# Shaping a nanobody against a CdiI immunity protein

The target is a CdiI immunity protein domain-containing protein from Enterobacterales, and the sequence used here may be one domain of it. The binding site is largely helical, with adjoining loops, and mixes hydrophobic side chains with acidic and polar ones. All structures and binding effects described here are predicted by computation, not measured in a laboratory.

Target sequence: MKDINVFGLDSLIALYFGQNYDLFGSGESVEAQIDAWIADTPPALRHGLIGDIDQFTEESDNLEEDFENRYGAEFSTELWDTTPVDFLSLLKKKVTSSLS

The binder is a 126-residue nanobody, starting from this sequence: EVQLVESGGGLVQPGGSLRLSCAASGRTDDIIFMAWFRQAPGQEREFVAGILLIFGHTLYADSVRGRFTNSRDNSKNTLYLQMNSLRAEDTAVYYCAAVELSFDRGRGRITFTFYWGQGTLVTVSS

Predicted structure:
Amino acid sequence: MKDINVFGLDSLIALYFGQNYDLFGSGESVEAQIDAWIADTPPALRHGLIGDIDQFTEESDNLEEDFENRYGAEFSTELWDTTPVDFLSLLKKKVTSSLS
Amino acid sequence: EVQLVESGGGLVQPGGSLRLSCAASGRTDDIIFMAWFRQAPGQEREFVAGILLIFGHTLYADSVRGRFTNSRDNSKNTLYLQMNSLRAEDTAVYYCAAVELSFDRGRGRITFTFYWGQGTLVTVSS
């Protein structure tokens, strides 16, 4: 995995899905945490996140492996009943919809 | 490698005001979140207020919303907590916290670290 700058994605995961996720959202679902992030985040940075997701996906040779390597210490997708692919797809969909 | 120093605590009557300060020093470029927590005797440490540094958005616990206000002094790397309409239940040691986010090239993963200050005591008593 190339050393890429996806700071918006890193920040979202570290804060909203890390050890202290319940400071930032209810924690009841992935959707709830994403909704909380959207409510907290100005449109310009939401566009930036979409770009970060696209860059991570484009630069990845094995998306599941690369995601788990980068985030697995901070974020267990299994504990949230999702996968790296499903998480990124849902995140991009919801954030894109918020910018209509 | 980030140091946090709180100040501004003291004794105040109910309904009074205090302003807490948290000065951050060291390697602060990768700090993404700063916050105030408090701990009363016999209680767990609880979140009070925080600021997402990238966009300046502030978060407040319900118990303090409308009474407490976060702000920053960008030139001094200092977080402030203006506490108004203080109540006895606000009595606690107040801690500043900061979250550093960095990329660990050796492991190919993100790393984050919480830093804590030593605390400043706020006593609200008649």

Residues are numbered sequentially along each chain, without an antibody numbering scheme. At the start, the binder's CDR1 lies against target F7, S11, L15 and F24, and its CDR2 reaches target D40, P42 and L45. Its CDR3 spans target D3, D10, N20 and the stretch from R70 to E74. Each round mutates the template, meaning the best design so far, and is judged against it.

## CDR3 and the surface around target R70

Round 1. Engineered into the starting design, R105K and I110V together are predicted to tighten binding. Binder R105 forms a salt bridge with target D3, whereas the lysine finds no steady partner. The smaller V110 gives up target D10 and E74 but keeps its packing on R70 and Y71 and its backbone hydrogen bond to R70. Binder R109 also leaves target R70. These losses do not explain the gain, though they suggest the salt bridge is dispensable. Both mutations enter the template.

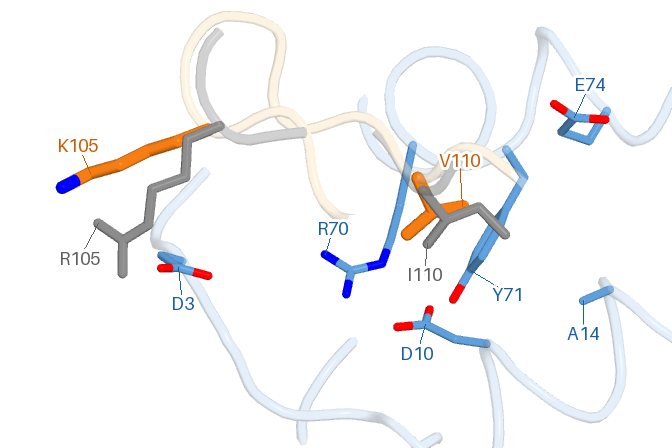
I110V and R105K near target D3, D10, R70, Y71 and E74, with old side chains gray, new ones orange and target residues blue. Throughout, dashed lines are the polar contacts of just the one model drawn; the text goes by what most predictions agree on, which may be fewer bonds.

Round 2. The next variant carries I54A and V110F, and is predicted to bind far more weakly than the template. In CDR2, alanine loses the isoleucine's contact with target F7. F110 keeps the backbone bond to target R70 but trades Y71 for D10. An aromatic ring may fit poorly where valine sits, although the pair does not separate the two effects. The template is unchanged.

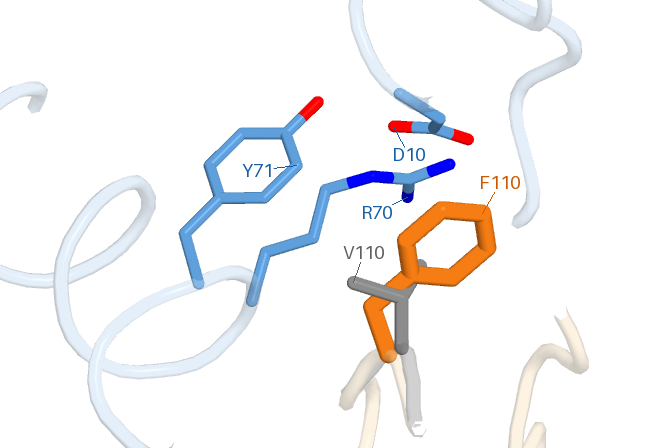
V110F beside target D10, R70 and Y71.

Round 3. In the F103Y, V110Y variant, the modelled bond with the target is much weaker. In the template, F103 rests on target D3 and R70, and V110 on R70 and Y71. The variant cannot be placed reliably, so its contacts are unknown. Crowding around target R70 is one possible cause, and neither tyrosine is kept.

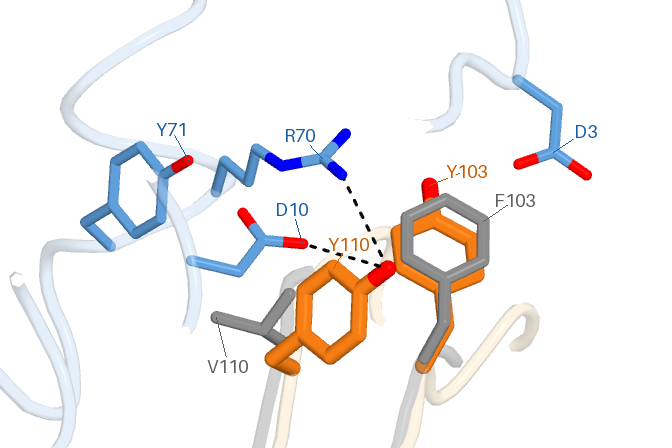
V110Y and F103Y with target D3, D10, R70 and Y71.

## The patches around target D40 and N20

Round 4. Swap in H57T and the binder is expected to bind about as well as the template. The CDR2 histidine packs against target D40 and hydrogen-bonds to it. Threonine also packs there, bonding to the backbone of D40. One polar contact seems to substitute for another, and the template retains histidine.

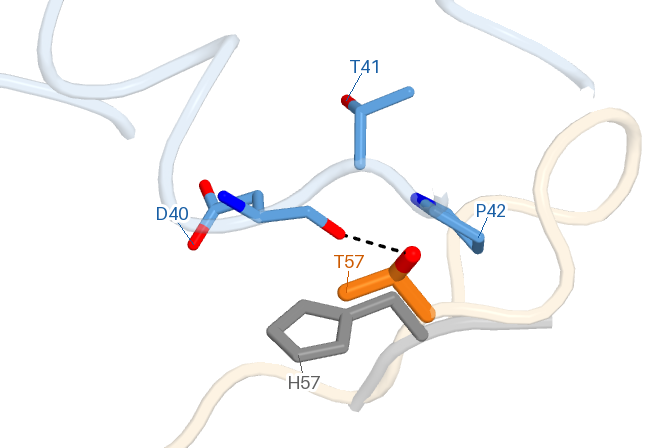
H57T beside target D40, T41 and P42.

Round 5. For H57F with F114W, predicted binding improves. F57 gives up the hydrogen bond but still touches target D40 and now reaches P42, whose nonpolar ring is a natural partner for an aromatic side chain. In CDR3, the larger W114 extends from target N20 to Q19 as well. Broader packing at either site could account for the gain, and both mutations are carried forward.

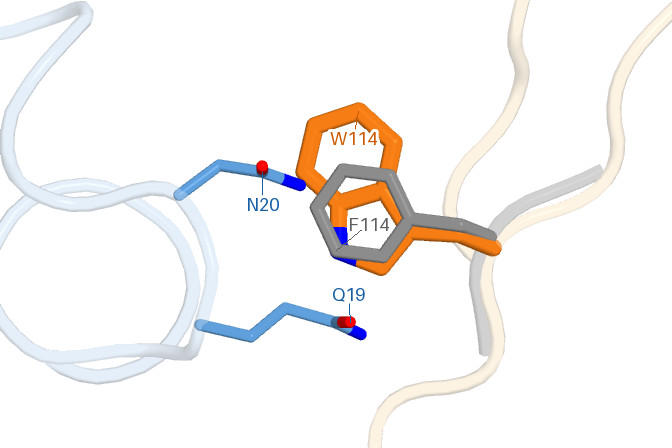
F114W against target Q19 and N20.

Round 6. Introduced together, I54V and W114Q roughly preserve predicted binding. Valine still meets target F7, while glutamine replaces the tryptophan's packing on target Q19 and N20 with a hydrogen bond to N20. Elsewhere, binder I32, F33 and L52 gain contacts with target L15, L23 and F24, respectively, as binder F37, L59 and R109 lose others. These exchanges may cancel out. The template stays as it is.

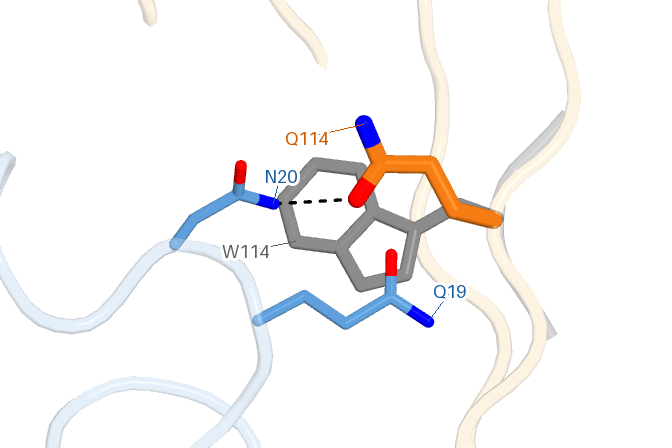
W114Q beside target Q19 and N20.

## CDR1, CDR2 and the hydrophobic center

Round 7. A binder with I32Y and F55D is computed to bind far more weakly than the template. Y32 adds target S11 and L15 to the isoleucine's contact with F7. D55, however, only grazes target L45, against which the phenylalanine packs, and binder F112 loses its backbone hydrogen bond to target E74. Placing a charge on a hydrophobic patch is a plausible cost, though the tyrosine may contribute. Both are discarded.

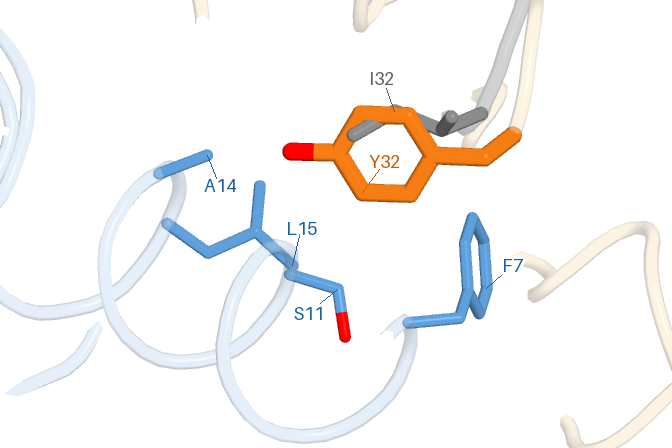
I32Y among target F7, S11, A14 and L15.

Round 8. With F33I and L52F, the predicted bond is much weaker than in the template. Binder F33 spans target L15 and F24, but isoleucine reaches only L15. The bulkier F52 gains no partner beyond target L15, which leucine already touches. This suggests that a ring at 52 cannot replace the one at 33, and the template keeps both original residues.

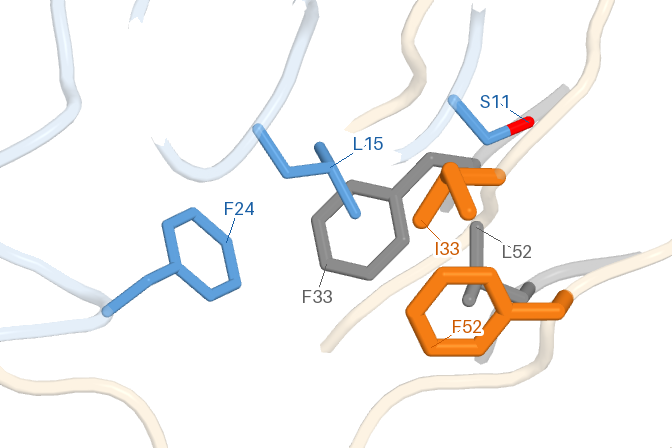
F33I and L52F near target S11, L15 and F24.

## Along CDR3 and the framework

Round 9. Swap in R107T and the nanobody ends up a stronger binder in the model. Both arginine and threonine make only glancing contact with target N69, and binder R109 loses its hydrogen bond to that residue's backbone. The contacts offer no explanation, although a shorter, uncharged side chain might alter how the loop settles. T107 joins the template.

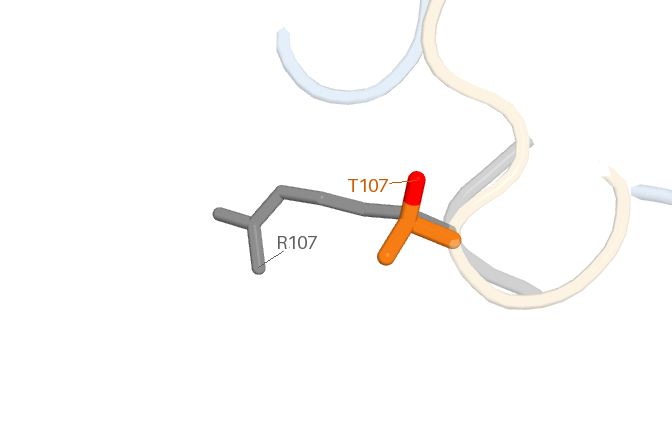
R107T, with no target residue near enough to be drawn.

Round 10. For L101S with W114T, predicted binding deteriorates sharply. Serine scarcely reaches target D10, on which the leucine rests. In this template W114 covers target L15, Q19, N20 and F24, while threonine holds none of them steadily. Binder I32 gains target S11, but binder F55 and L59 lose target G8 and D40. Shrinking two side chains at once probably leaves too much surface uncovered, and neither mutation is kept.

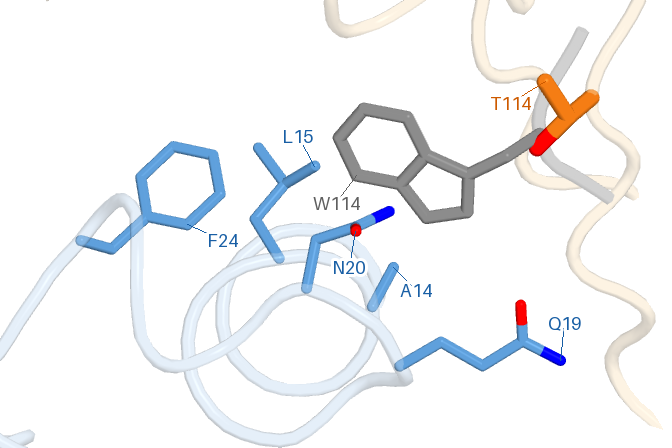
W114T with target A14, L15, Q19, N20 and F24.

Round 11. Built into the template, L59Y and V110F greatly loosen predicted binding. L59 lies against target D40, and V110 against target R70 and Y71, but the variant has no dependable binding pose to compare. Every design with an aromatic residue at 110 has now fared badly. That points to a size limit, though each carried a second mutation. The template is unchanged.

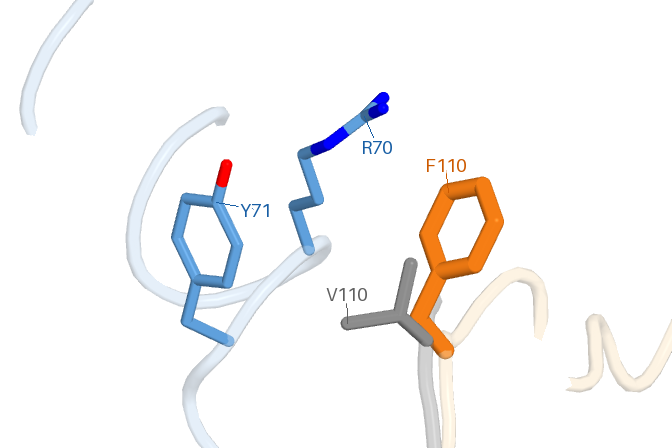
V110F beside target R70 and Y71.

## The helix at target S11 and the patch at P42

Round 12. The variant carrying I32M and I54A is predicted to bind more strongly than the template. I32 only brushes target S11 and A14, whereas the longer, flexible methionine packs against both. A54 all but lets go of target F7, and binder F112 gains target D10. Better reach from position 32 may outweigh the contact lost at 54. Alanine is evidently tolerated here, which casts further suspicion on V110F in round 2. Both mutations enter the template.

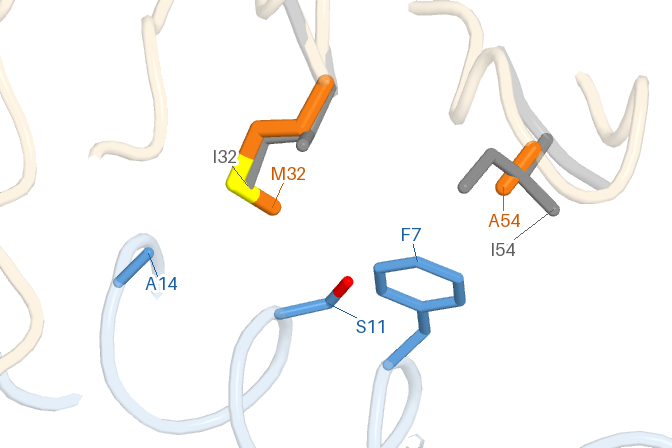
I32M and I54A near target F7, S11 and A14.

Round 13. In the F57H, F103L variant, the computed bond with the target is weaker. Histidine keeps the phenylalanine's partners, target P42 and L45, but offers them a more polar ring. L103 leaves target D3 and merely skims K2 and R70, while binder F112 loses target D10. Either mutation could be responsible, and both phenylalanines stay.

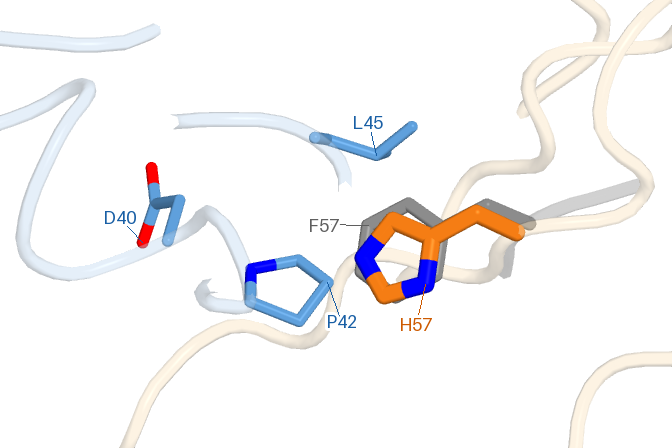
F57H beside target D40, P42 and L45.

Round 14. Swap in F57K alone and predicted binding becomes far weaker. Lysine forms a salt bridge with target D40 but abandons P42 and L45. The wider interface shifts too: framework F37 loses target L23 and F24, framework F47 moves from target F24 to L23, and binder M32 and F55 gain target L15 and D40. The new charge pair apparently cannot repay the disturbed hydrophobic packing. F57 remains.

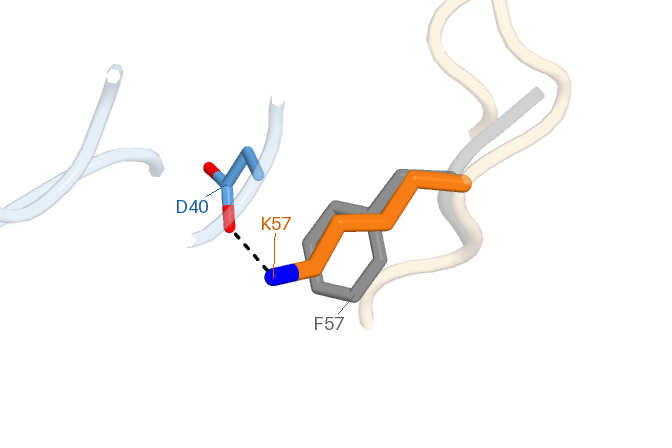
F57K with target D40, the old binder overlaid on the new pose.

Round 15. For V99I, predicted binding holds steady. Valine at this CDR3 position hardly touches target L15, and isoleucine does no more. The extra carbon seems to find nothing to pack against, so the template keeps valine.

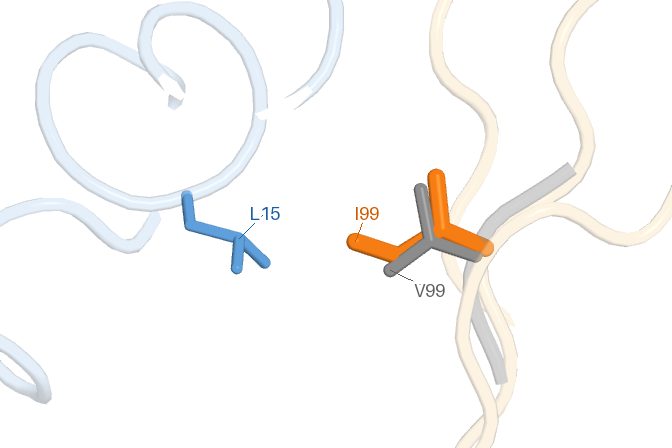
V99I near target L15.

Round 16. Engineered into the template, F57W and R109Q leave predicted binding about the same. Tryptophan keeps target P42 and L45 and adds a hydrogen bond to the backbone of D40. Q109 rests on target A73 as arginine does, while binder F112 loses target D10. Position 57 appears to have room for a larger ring, but the pair brings no net benefit and is not adopted.

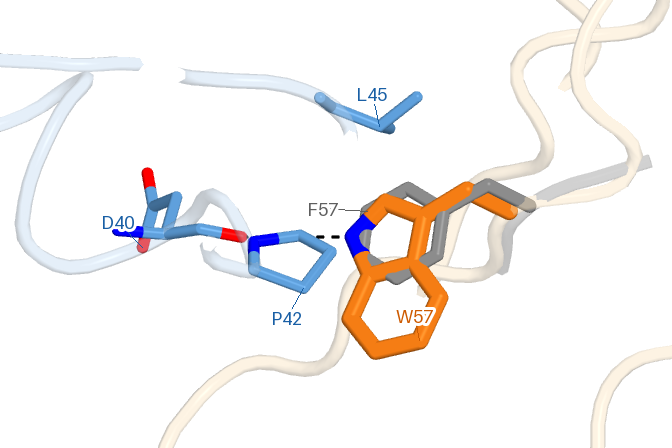
F57W against target D40, P42 and L45.

## CDR3 across target D10, A14 and N20

Round 17. A binder with L101P and F112M is expected to bind far more weakly than the template. Proline loses the leucine's hold on target D10 and may also constrain the loop. M112 retains target A14 and E74, including the backbone hydrogen bond, but loses D10, I13 and Y71. Binder M32, F55 and F103 shed contacts as well. The flat ring of F112 probably bridges the target's helices better than a slender chain, although the proline could share the cost. Neither is kept.

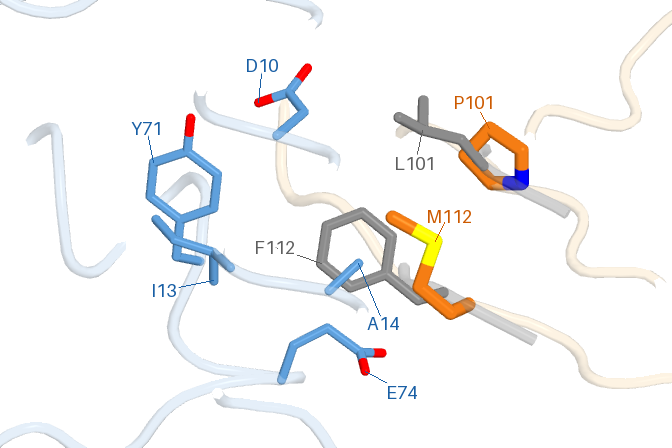
F112M and L101P with target D10, I13, A14, Y71 and E74.

Round 18. In the G108F, W114T variant, the modelled bond is much weaker than in the template. G108 sits just at the edge of target N69 and R70, whereas phenylalanine contacts target M1. T114 hydrogen-bonds to target N20 but forfeits the tryptophan's broad packing, and binder M32, F55 and F112 also lose contacts. Since glutamine with a hydrogen bond to N20 was tolerated in round 6, threonine's short reach or the loss of a flexible glycine may be the difficulty. The template stands.

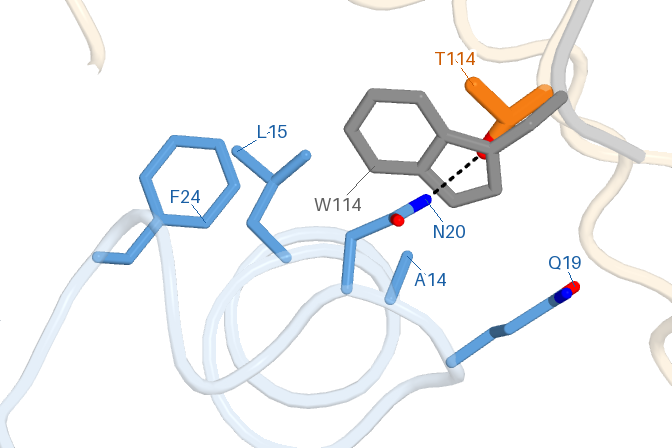
W114T near target A14, L15, Q19, N20 and F24.

## What the target asks of a binder

The best design is the template from round 12, carrying I32M, I54A, H57F, R105K, R107T, I110V and F114W. It is predicted to bind far more strongly than the starting nanobody, and its interface is modelled with confidence.

Final sequence: EVQLVESGGGLVQPGGSLRLSCAASGRTDDIMFMAWFRQAPGQEREFVAGILLAFGFTLYADSVRGRFTNSRDNSKNTLYLQMNSLRAEDTAVYYCAAVELSFDKGTGRVTFTWYWGQGTLVTVSS

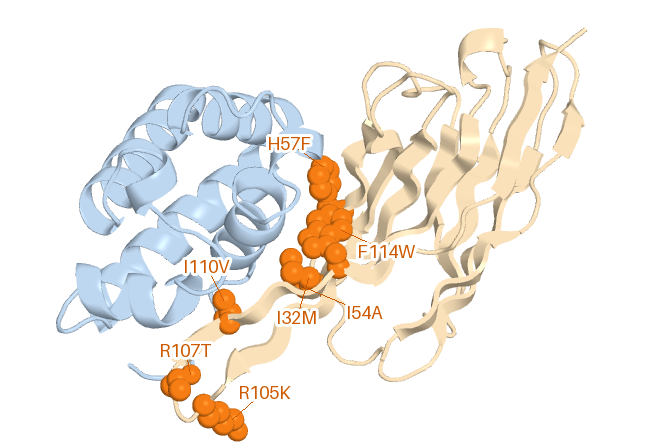
The final complex, with the target pale blue, the binder pale orange and side chains that differ from the start as orange spheres.

The predictions favor broad hydrophobic and aromatic packing. Binder F33, F37 and F47 gather around target F24, with F33 also covering L15. Binder F55 meets target F7, G8 and L45, while phenylalanine or tryptophan at 57 suits target P42 and L45. At 32, methionine reaches target S11 and A14, and position 54 can be small alongside it.

In CDR3, the predictions favor L101 on target D10, F103 on target D3, and F112 stretching from target D10 to Y71 and E74. A compact valine at 110 fits target R70 and Y71 while keeping its backbone hydrogen bond. Tryptophan at 114 covers target L15, Q19, N20 and F24, though glutamine is tolerated in one combination. Arginine appears unnecessary at 105 and 109, and threonine is preferred to it at 107.

The clearest mutation to avoid is lysine at 57, despite its salt bridge. On less direct evidence, because they were tested only in pairs, the predictions also disfavor aromatic residues at 110, aspartate at 55, threonine at 114, serine or proline at 101, and removal of the rings at 33 and 112.